Mutations in a minibinder against a Panagrolaimidae protein-disulfide reductase

The target is a protein-disulfide reductase from Panagrolaimidae.

Target sequence: MASLFTDIPLKRNGGGAATAEDLKGKMVALYFSAHWCPPCREFTPKLKKFYEEAVNAGLEIVFISWDNTAKDQEAYLNKAHGNWLYIPHGDAGIEKLNKKYNMRGVPWLVLLNNDGSKAINDVVDDVEDLTVKDALKKWADKVV

Starting binder sequence: MDEEEEKFLEKIIEKYVESMSEEEMEEYLKKILKFFSKDPEYIEEYTPRFMKRFKKVRKRRRQ

The two are predicted to dock like this:
């Protein structure tokens, strides 16, 4: 997991620790999203509520922005996001991850296996439809 | 357009038809399609097709 982000800077929304070592031993989800996206604005608060419980069970989220400017990314983070990680706007890591996971649009939530080599795509519905416990159990069974 | 792009946009339309205006959906579609192709004819071809699907789903749900 840490190797996936070796050359990709991370920041934490709201401040605090933001290193690739912080991902060690955690289940990691990549959240592809944008402020201009009305479905994303509807989903992000639901993901934040989910994260408030799931973080205590070892989930970390990394926001991969499709926003057009750093200003738009910052506004979105401030208004709607939980205290998870993000890649600063303008970093090449955003396009690298878009290509790596063959992204087709936003919102998109990708759950990674331990080394980031495999992914469960399309878990947005799981966040909306399942309890945190049921979702994490389902995902743990698939990312092993 | 590949099959995965079409399935994604169809899912978005079905899921969010009641919460998005026509103007919001059209703007969203243009931005998504621009991500997948630099060809402006791609955006011009597919935006009306998905807007037609959006309007059809919306009429069916009576929103």
């Amino acid at each position: 997991m840490a190797s996936l982000f070796t050359d990709i800077p991370l920041k934490r929304n709201g401040g605090g620790a933001a290193t690739a070592e912080d991902l060690k031993g955690k289940m990691v989800a990549l959240y592809f999203s944008a402020h201009w996206c009305p479905p994303c604005r509807e989903f992000t608060p639901k993901l934040k509520k989910f994260y408030e419980e799931a973080v205590n069970a070892g989930l970390e989220i990394v926001f991969i922005s499709w926003d057009n400017t750093a200003k738009d990314q910052e506004a979105y983070l401030n208004k709607a996001h939980g205290n998870w990680l993000y890649i600063p706007h303008g970093d090449a890591g955003i396009e690298k991850l878009n290509k790596k996971y063959n992204m087709r649009g936003v919102p998109w939530l990708v759950l990674l296996n331990n080394d980031g080599s495999k992914a469960i795509n399309d878990v947005v519905d799981d966040v909306e439809d399942l309890t945190v416990k049921d979702a994490l159990k389902k995902w743990a069974d698939k990312v092993v | 357009m590949d099959e995965e792009e079409e399935k994604f946009l169809e899912k978005i339309i079905e899921k969010y038809v009641e919460s998005m205006s026509e103007e919001e959906m059209e703007e969203y579609l243009k931005k998504i399609l621009k991500f997948f192709s630099k060809d402006p004819e791609y955006i011009e071809e597919y935006t009306p097709r998905f807007m037609k699907r959006f309007k059809k789903v919306r009429k069916r749900r009576r929103q």

Every structure and binding outcome described here is a computational prediction rather than a measurement.

In round 1, introducing I32V into the binder leaves its predicted affinity about the same. Ile32, in the second helix, rests against the target's Trp36, and the shorter valine keeps that contact, so the extra methyl group appears dispensable. The starting design remains the template, the best design so far, on which each new mutation is made.

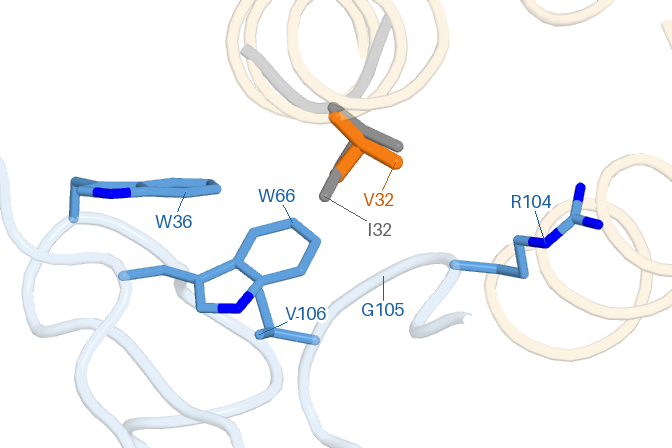
The I32V site with target Trp36 and Gly105, showing the old side chain in gray, the new one in orange and target residues in blue. Each close-up shows one of several predicted models, with close polar atoms joined by dashes; the text follows the consensus of the predictions, so the two can differ.

Round 2 tests Y16F, which is predicted to be strongly affinity-reducing. Tyr16, in the first helix, lies against the target's Pro39 and Glu42, whereas the variant cannot be placed reliably on the target. Only a hydroxyl is removed, and the tyrosine's contacts do not explain so large an effect.

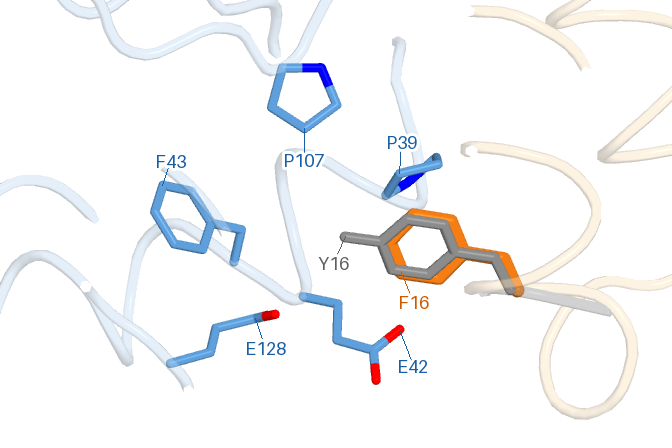
Y16F laid onto the template's pose, with target Pro39 and Glu42.

Against the template, the Y16N variant of round 3 loses on predicted affinity. Asn16 still touches target Pro39 and forms a hydrogen bond to the backbone of Val106, but no longer reaches Glu42. The binder shifts, making new contacts through Ile12, Lys15 and Lys31, while its Phe8 leaves target Gly105 and Val106 and its Lys11 separates from Asp122. The new arrangement apparently does not repay these losses.

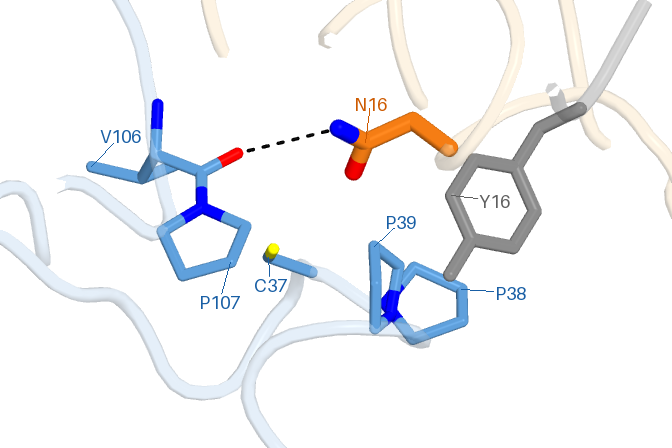
Y16N with the old binder laid onto the new pose, beside target Pro39 and Val106.

Round 4 makes K15L, and here predicted binding falls sharply. Lys15, in the first helix, forms salt bridges with the target's Asp125 and Glu128, and with leucine no dependable pose emerges. A hydrocarbon side chain cannot pair with these carboxylates, which probably accounts for the loss.

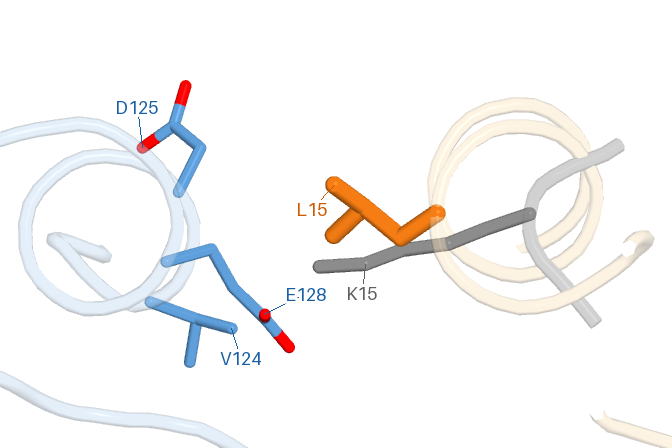
The K15L site with target Asp125 and Glu128.

In models of the complex, the Y16V and F35L variant of round 5 binds far less favorably than the template. Its placement is uncertain, so nothing can be said of what replaces Tyr16 against target Pro39 and Glu42, or the second helix's Phe35 against target Trp66. Both mutations remove an aromatic ring, and their effects cannot be separated.

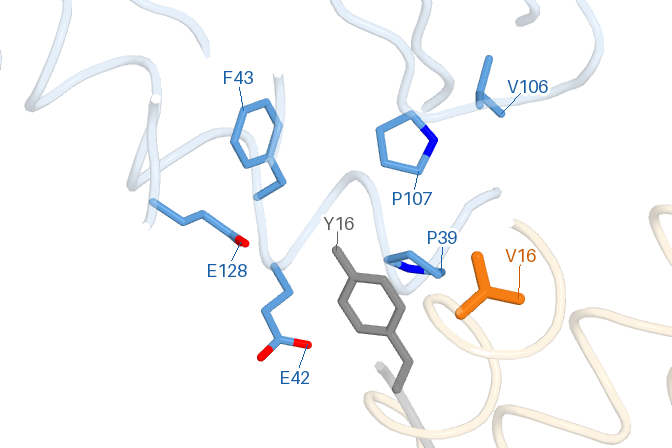
Y16V laid onto the template's pose, with target Pro39 and Glu42.

Introducing Y16F together with F36M in round 6 lowers predicted affinity. Phe16 retains the contacts with target Pro39 and Glu42, but the binder's Ser19 loses its hydrogen bond to Glu42. In the second helix, Met36 only grazes target Arg104, against which Phe36 lies. The loss is smaller than with Y16F alone, a difference these contacts leave unexplained.

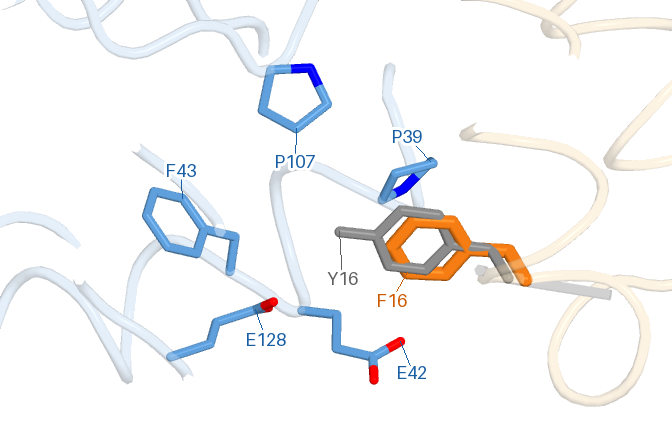
The Y16F site with target Pro39, Glu42 and Phe43.

Round 7 tests S19R, which is predicted to be affinity-enhancing. Ser19, in the loop between the helices, forms a hydrogen bond with target Glu42, whereas arginine lies along that glutamate and forms a salt bridge with it. This pairing seems to outweigh both the nearby positive charge of target Lys46 and the loss of the bridge from binder Lys11 to Asp122. The variant becomes the template.

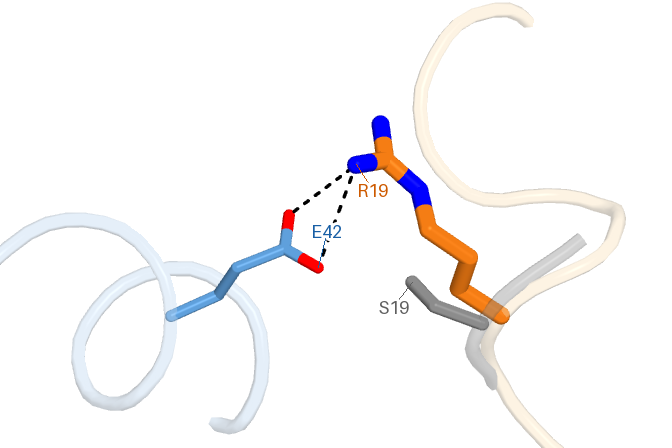
The S19R site with target Glu42.

Against this template, the E10K variant of round 8 wins on predicted affinity. Neither glutamate nor lysine at this first-helix position touches the target consistently, so direct contacts offer no explanation. The charge reversal might suit the acidic target patch that binder Lys11 and Lys15 face. E10K is carried forward alongside S19R.

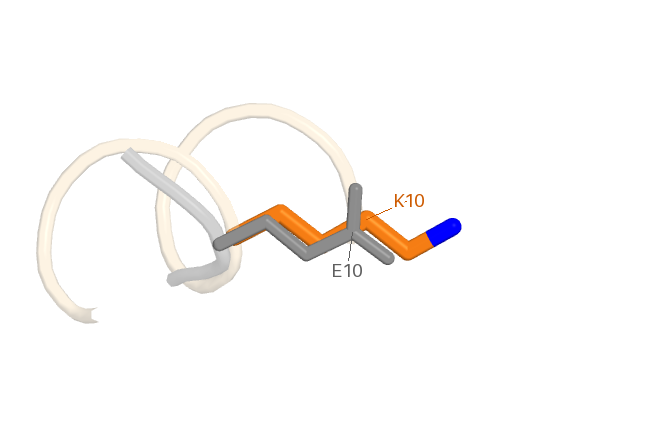
The E10K site, with no target residue close enough to be drawn.

In round 9, F35R keeps predicted binding roughly steady. Arginine preserves the phenylalanine's contact with target Trp66 and adds a salt bridge to Glu95. The exposed charge pair may only compensate for the lost aromatic surface, and the template is unchanged.

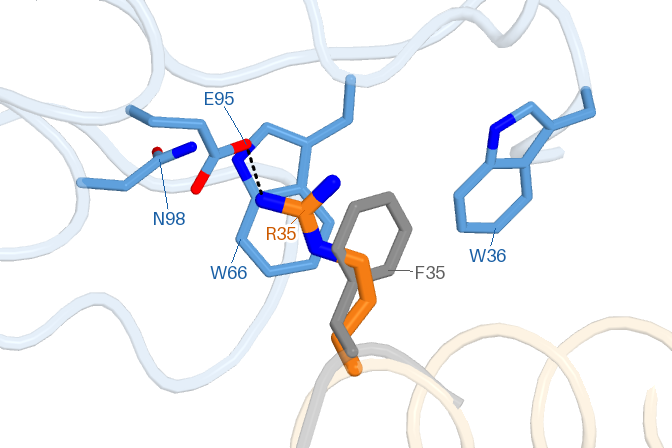
The F35R site with target Trp66 and Glu95.

When modelled with the target, the K31A variant of round 10 binds less favorably than the template. Lys31, in the second helix, lies against target Trp36, and alanine still touches that ring. A lone methyl group presumably covers less of the indole than the long lysine side chain does.

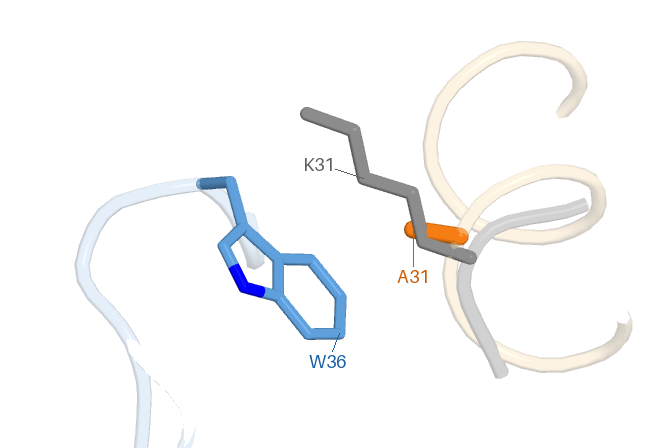
The K31A site with target Trp36.

Introducing M20S in round 11 greatly lowers predicted affinity. Met20, in the loop, covers the target's Pro38 and Pro39, while serine merely brushes Pro38. Binder Glu24 and Tyr28 gain contact with Pro38, and Glu24 pairs with target Arg41, but these additions apparently cannot replace a nonpolar side chain across the prolines.

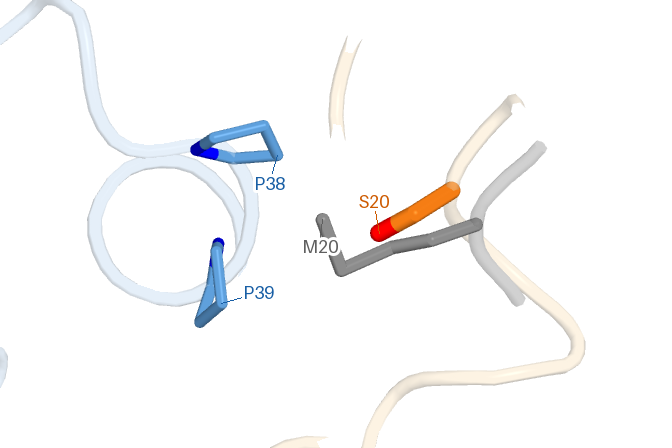
The M20S site with target Pro38 and Pro39.

Round 12 tests Y16W, which the prediction classes as strongly affinity-reducing. In this template Tyr16 contacts only target Pro39. Tryptophan keeps that contact, reaches Pro107 and forms a hydrogen bond with Glu42, while binder Lys11 regains Asp122 and Tyr28 meets Pro38. These gains do not explain the result, although the larger ring may fit the site poorly.

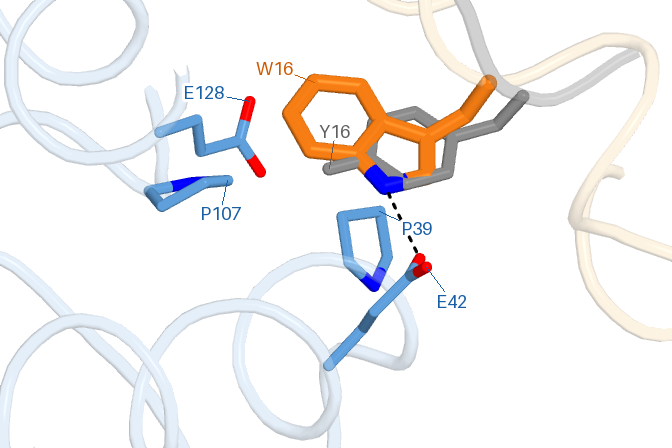
The Y16W site with target Pro39, Glu42 and Pro107.

Against the template, the I32V and F35R variant of round 13 roughly ties on predicted affinity. Val32 stays on target Trp36 but lacks the contact Ile32 now makes with Gly105, and Arg35 again meets target Trp66 and Glu95. Each mutation is about neutral alone, as is the pair, and neither is adopted here.

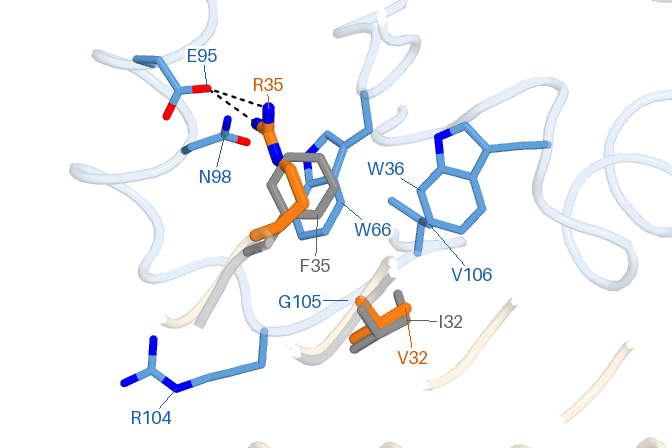
The I32V and F35R sites with target Trp36, Trp66, Glu95 and Gly105.

Round 14 makes E4Q, and here predicted binding changes little. Glu4, at the start of the first helix, has only marginal contact with target Arg104, and glutamine settles more closely against it. Closer contact may be offset by the loss of a complementary charge, and the template stands.

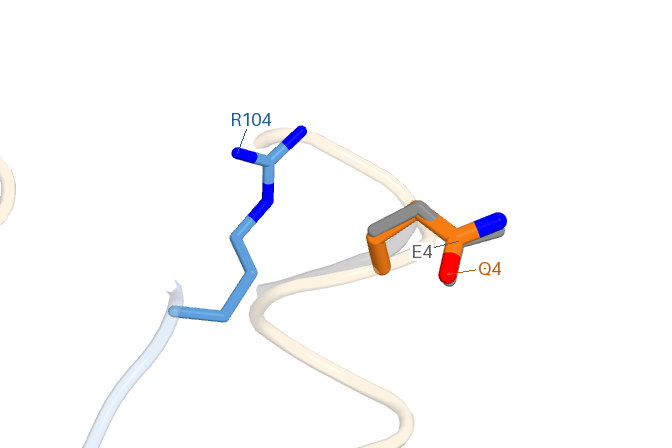
The E4Q site with target Arg104.

In models of the complex, the K31Q variant of round 15 binds about as favorably as the template, which is retained. Glutamine stays against target Trp36 and adds a hydrogen bond to Asn68, while binder Glu24 gains contact with Pro38. Taken with K31A, this suggests that length matters more than charge at position 31.

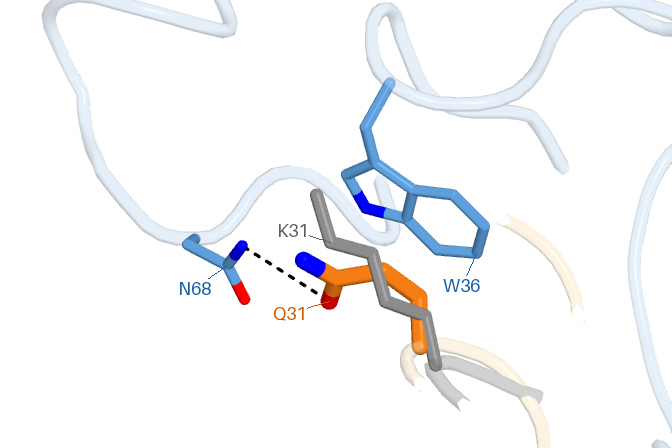
The K31Q site with target Trp36 and Asn68.

Introducing M20Q in round 16 lowers predicted affinity by a large margin. Glutamine reaches target Pro38 but gives up the methionine's contact with Pro39, and new contacts from binder Lys11 to Asp122 and Tyr28 to Pro38 do not make up the difference. Since glutamine is close to methionine in length, both mutations at this position point to a need for nonpolar character.

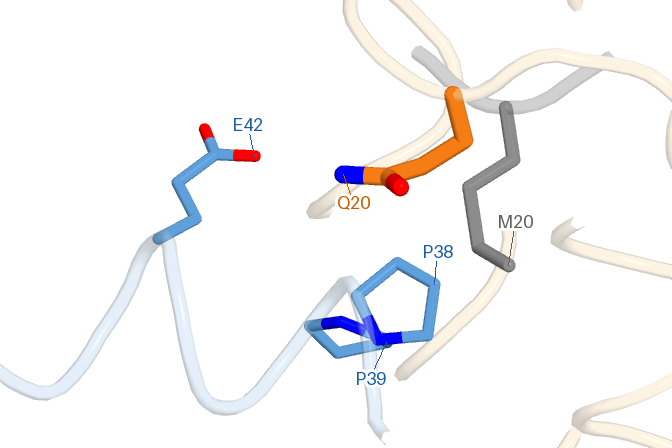
The M20Q site with target Pro38 and Pro39.

Round 17 combines E4D and R19M, a pair predicted to be affinity-reducing. Asp4 draws closer to target Arg104 than Glu4 and forms a salt bridge with it. Met19 still lies on target Glu42 and avoids the like charge of Lys46, but cannot form the arginine's salt bridge. Elsewhere, binder Lys11 regains Asp122 and Ile32 leaves Gly105. Losing the bridge to Glu42 is a plausible cause, consistent with round 7, though neither mutation is tested alone.

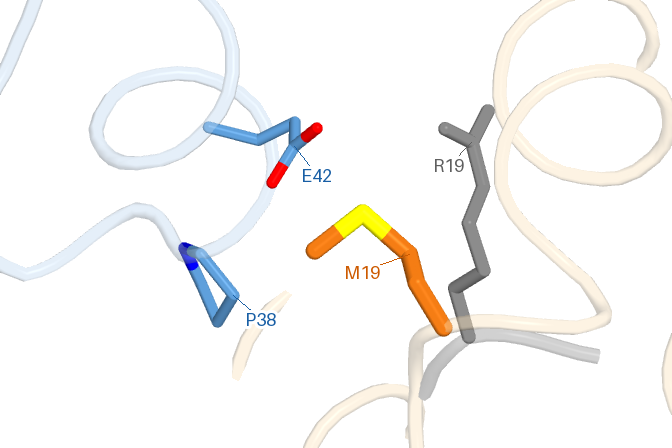
The R19M site with target Pro38 and Glu42.

Against the template, the Y28G variant of round 18 loses heavily on predicted affinity. Tyr28, in the second helix, contacts the target's Trp36, Cys37 and Pro39 and forms a hydrogen bond with the backbone of Val106. With glycine, the models settle on no reliable complex. The mutation removes the entire side chain and may also loosen the helix.

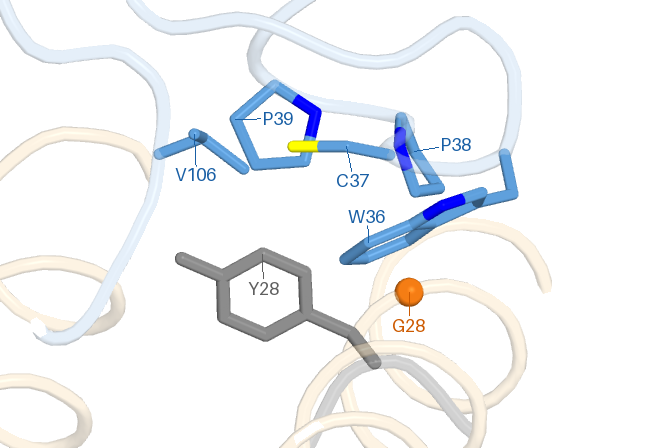
The Y28G site with target Trp36, Cys37, Pro39 and Val106.

In round 19, E5T together with F35R raises predicted binding. Thr5, in the first helix, only skims target Arg104, as Glu5 does, while the neighboring Glu4 gains a salt bridge to that arginine. Arg35 once more contacts target Trp66 and pairs with Glu95. Because F35R alone is about neutral on this template, the gain seems to require E5T, either by itself or in combination. Both mutations are kept.

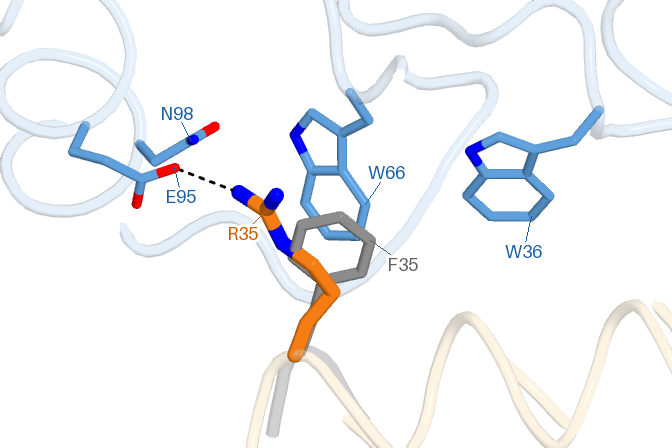
The F35R site with target Trp66 and Glu95.

The best design overall therefore carries E5T, E10K, S19R and F35R. It is predicted to bind far more favorably than the starting design, and its interface is modelled with confidence.

Final binder sequence: MDEETEKFLKKIIEKYVERMSEEEMEEYLKKILKRFSKDPEYIEEYTPRFMKRFKKVRKRRRQ

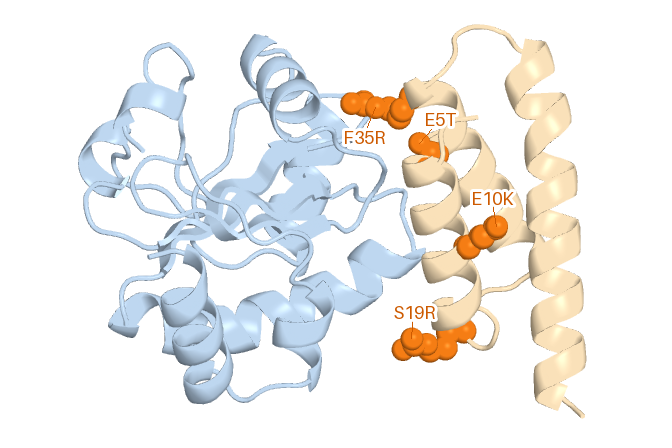
The whole final complex, with the target in pale blue, the binder in pale orange and side chains that differ from the start as orange spheres.

The predictions favor a binder that covers the target's Trp36 to Pro39 segment with aromatic and nonpolar side chains. Binder Tyr28 spans this surface and reaches the Val106 backbone, Met20 covers the prolines, and Tyr16 is preferred beside Pro39 over every replacement tried. Against target Trp36, position 31 does best with a long side chain such as lysine or glutamine, while position 32 accepts isoleucine or valine. Binder Phe8 contacts target Gly105, Val106 and Trp108, and Phe36 contacts Arg104, although the former is never mutated and the latter never alone.

Around this core, the predictions favor complementary charge, with binder Lys15 facing target Asp125 and Glu128, and Arg19 facing Glu42. Lysine is also preferred to glutamate at position 10, without direct contact. Binder Asp2 and Glu4 pair with target Arg104, though position 4 tolerates glutamine, and the favored design combines Thr5 with Arg35, which reaches Trp66 and Glu95. The changes to avoid are polar residues at position 20, loss of the tyrosine at 16 or 28, a nonpolar residue in place of Lys15, and alanine at 31. Added contacts alone, as Y16W shows, do not ensure better predicted binding.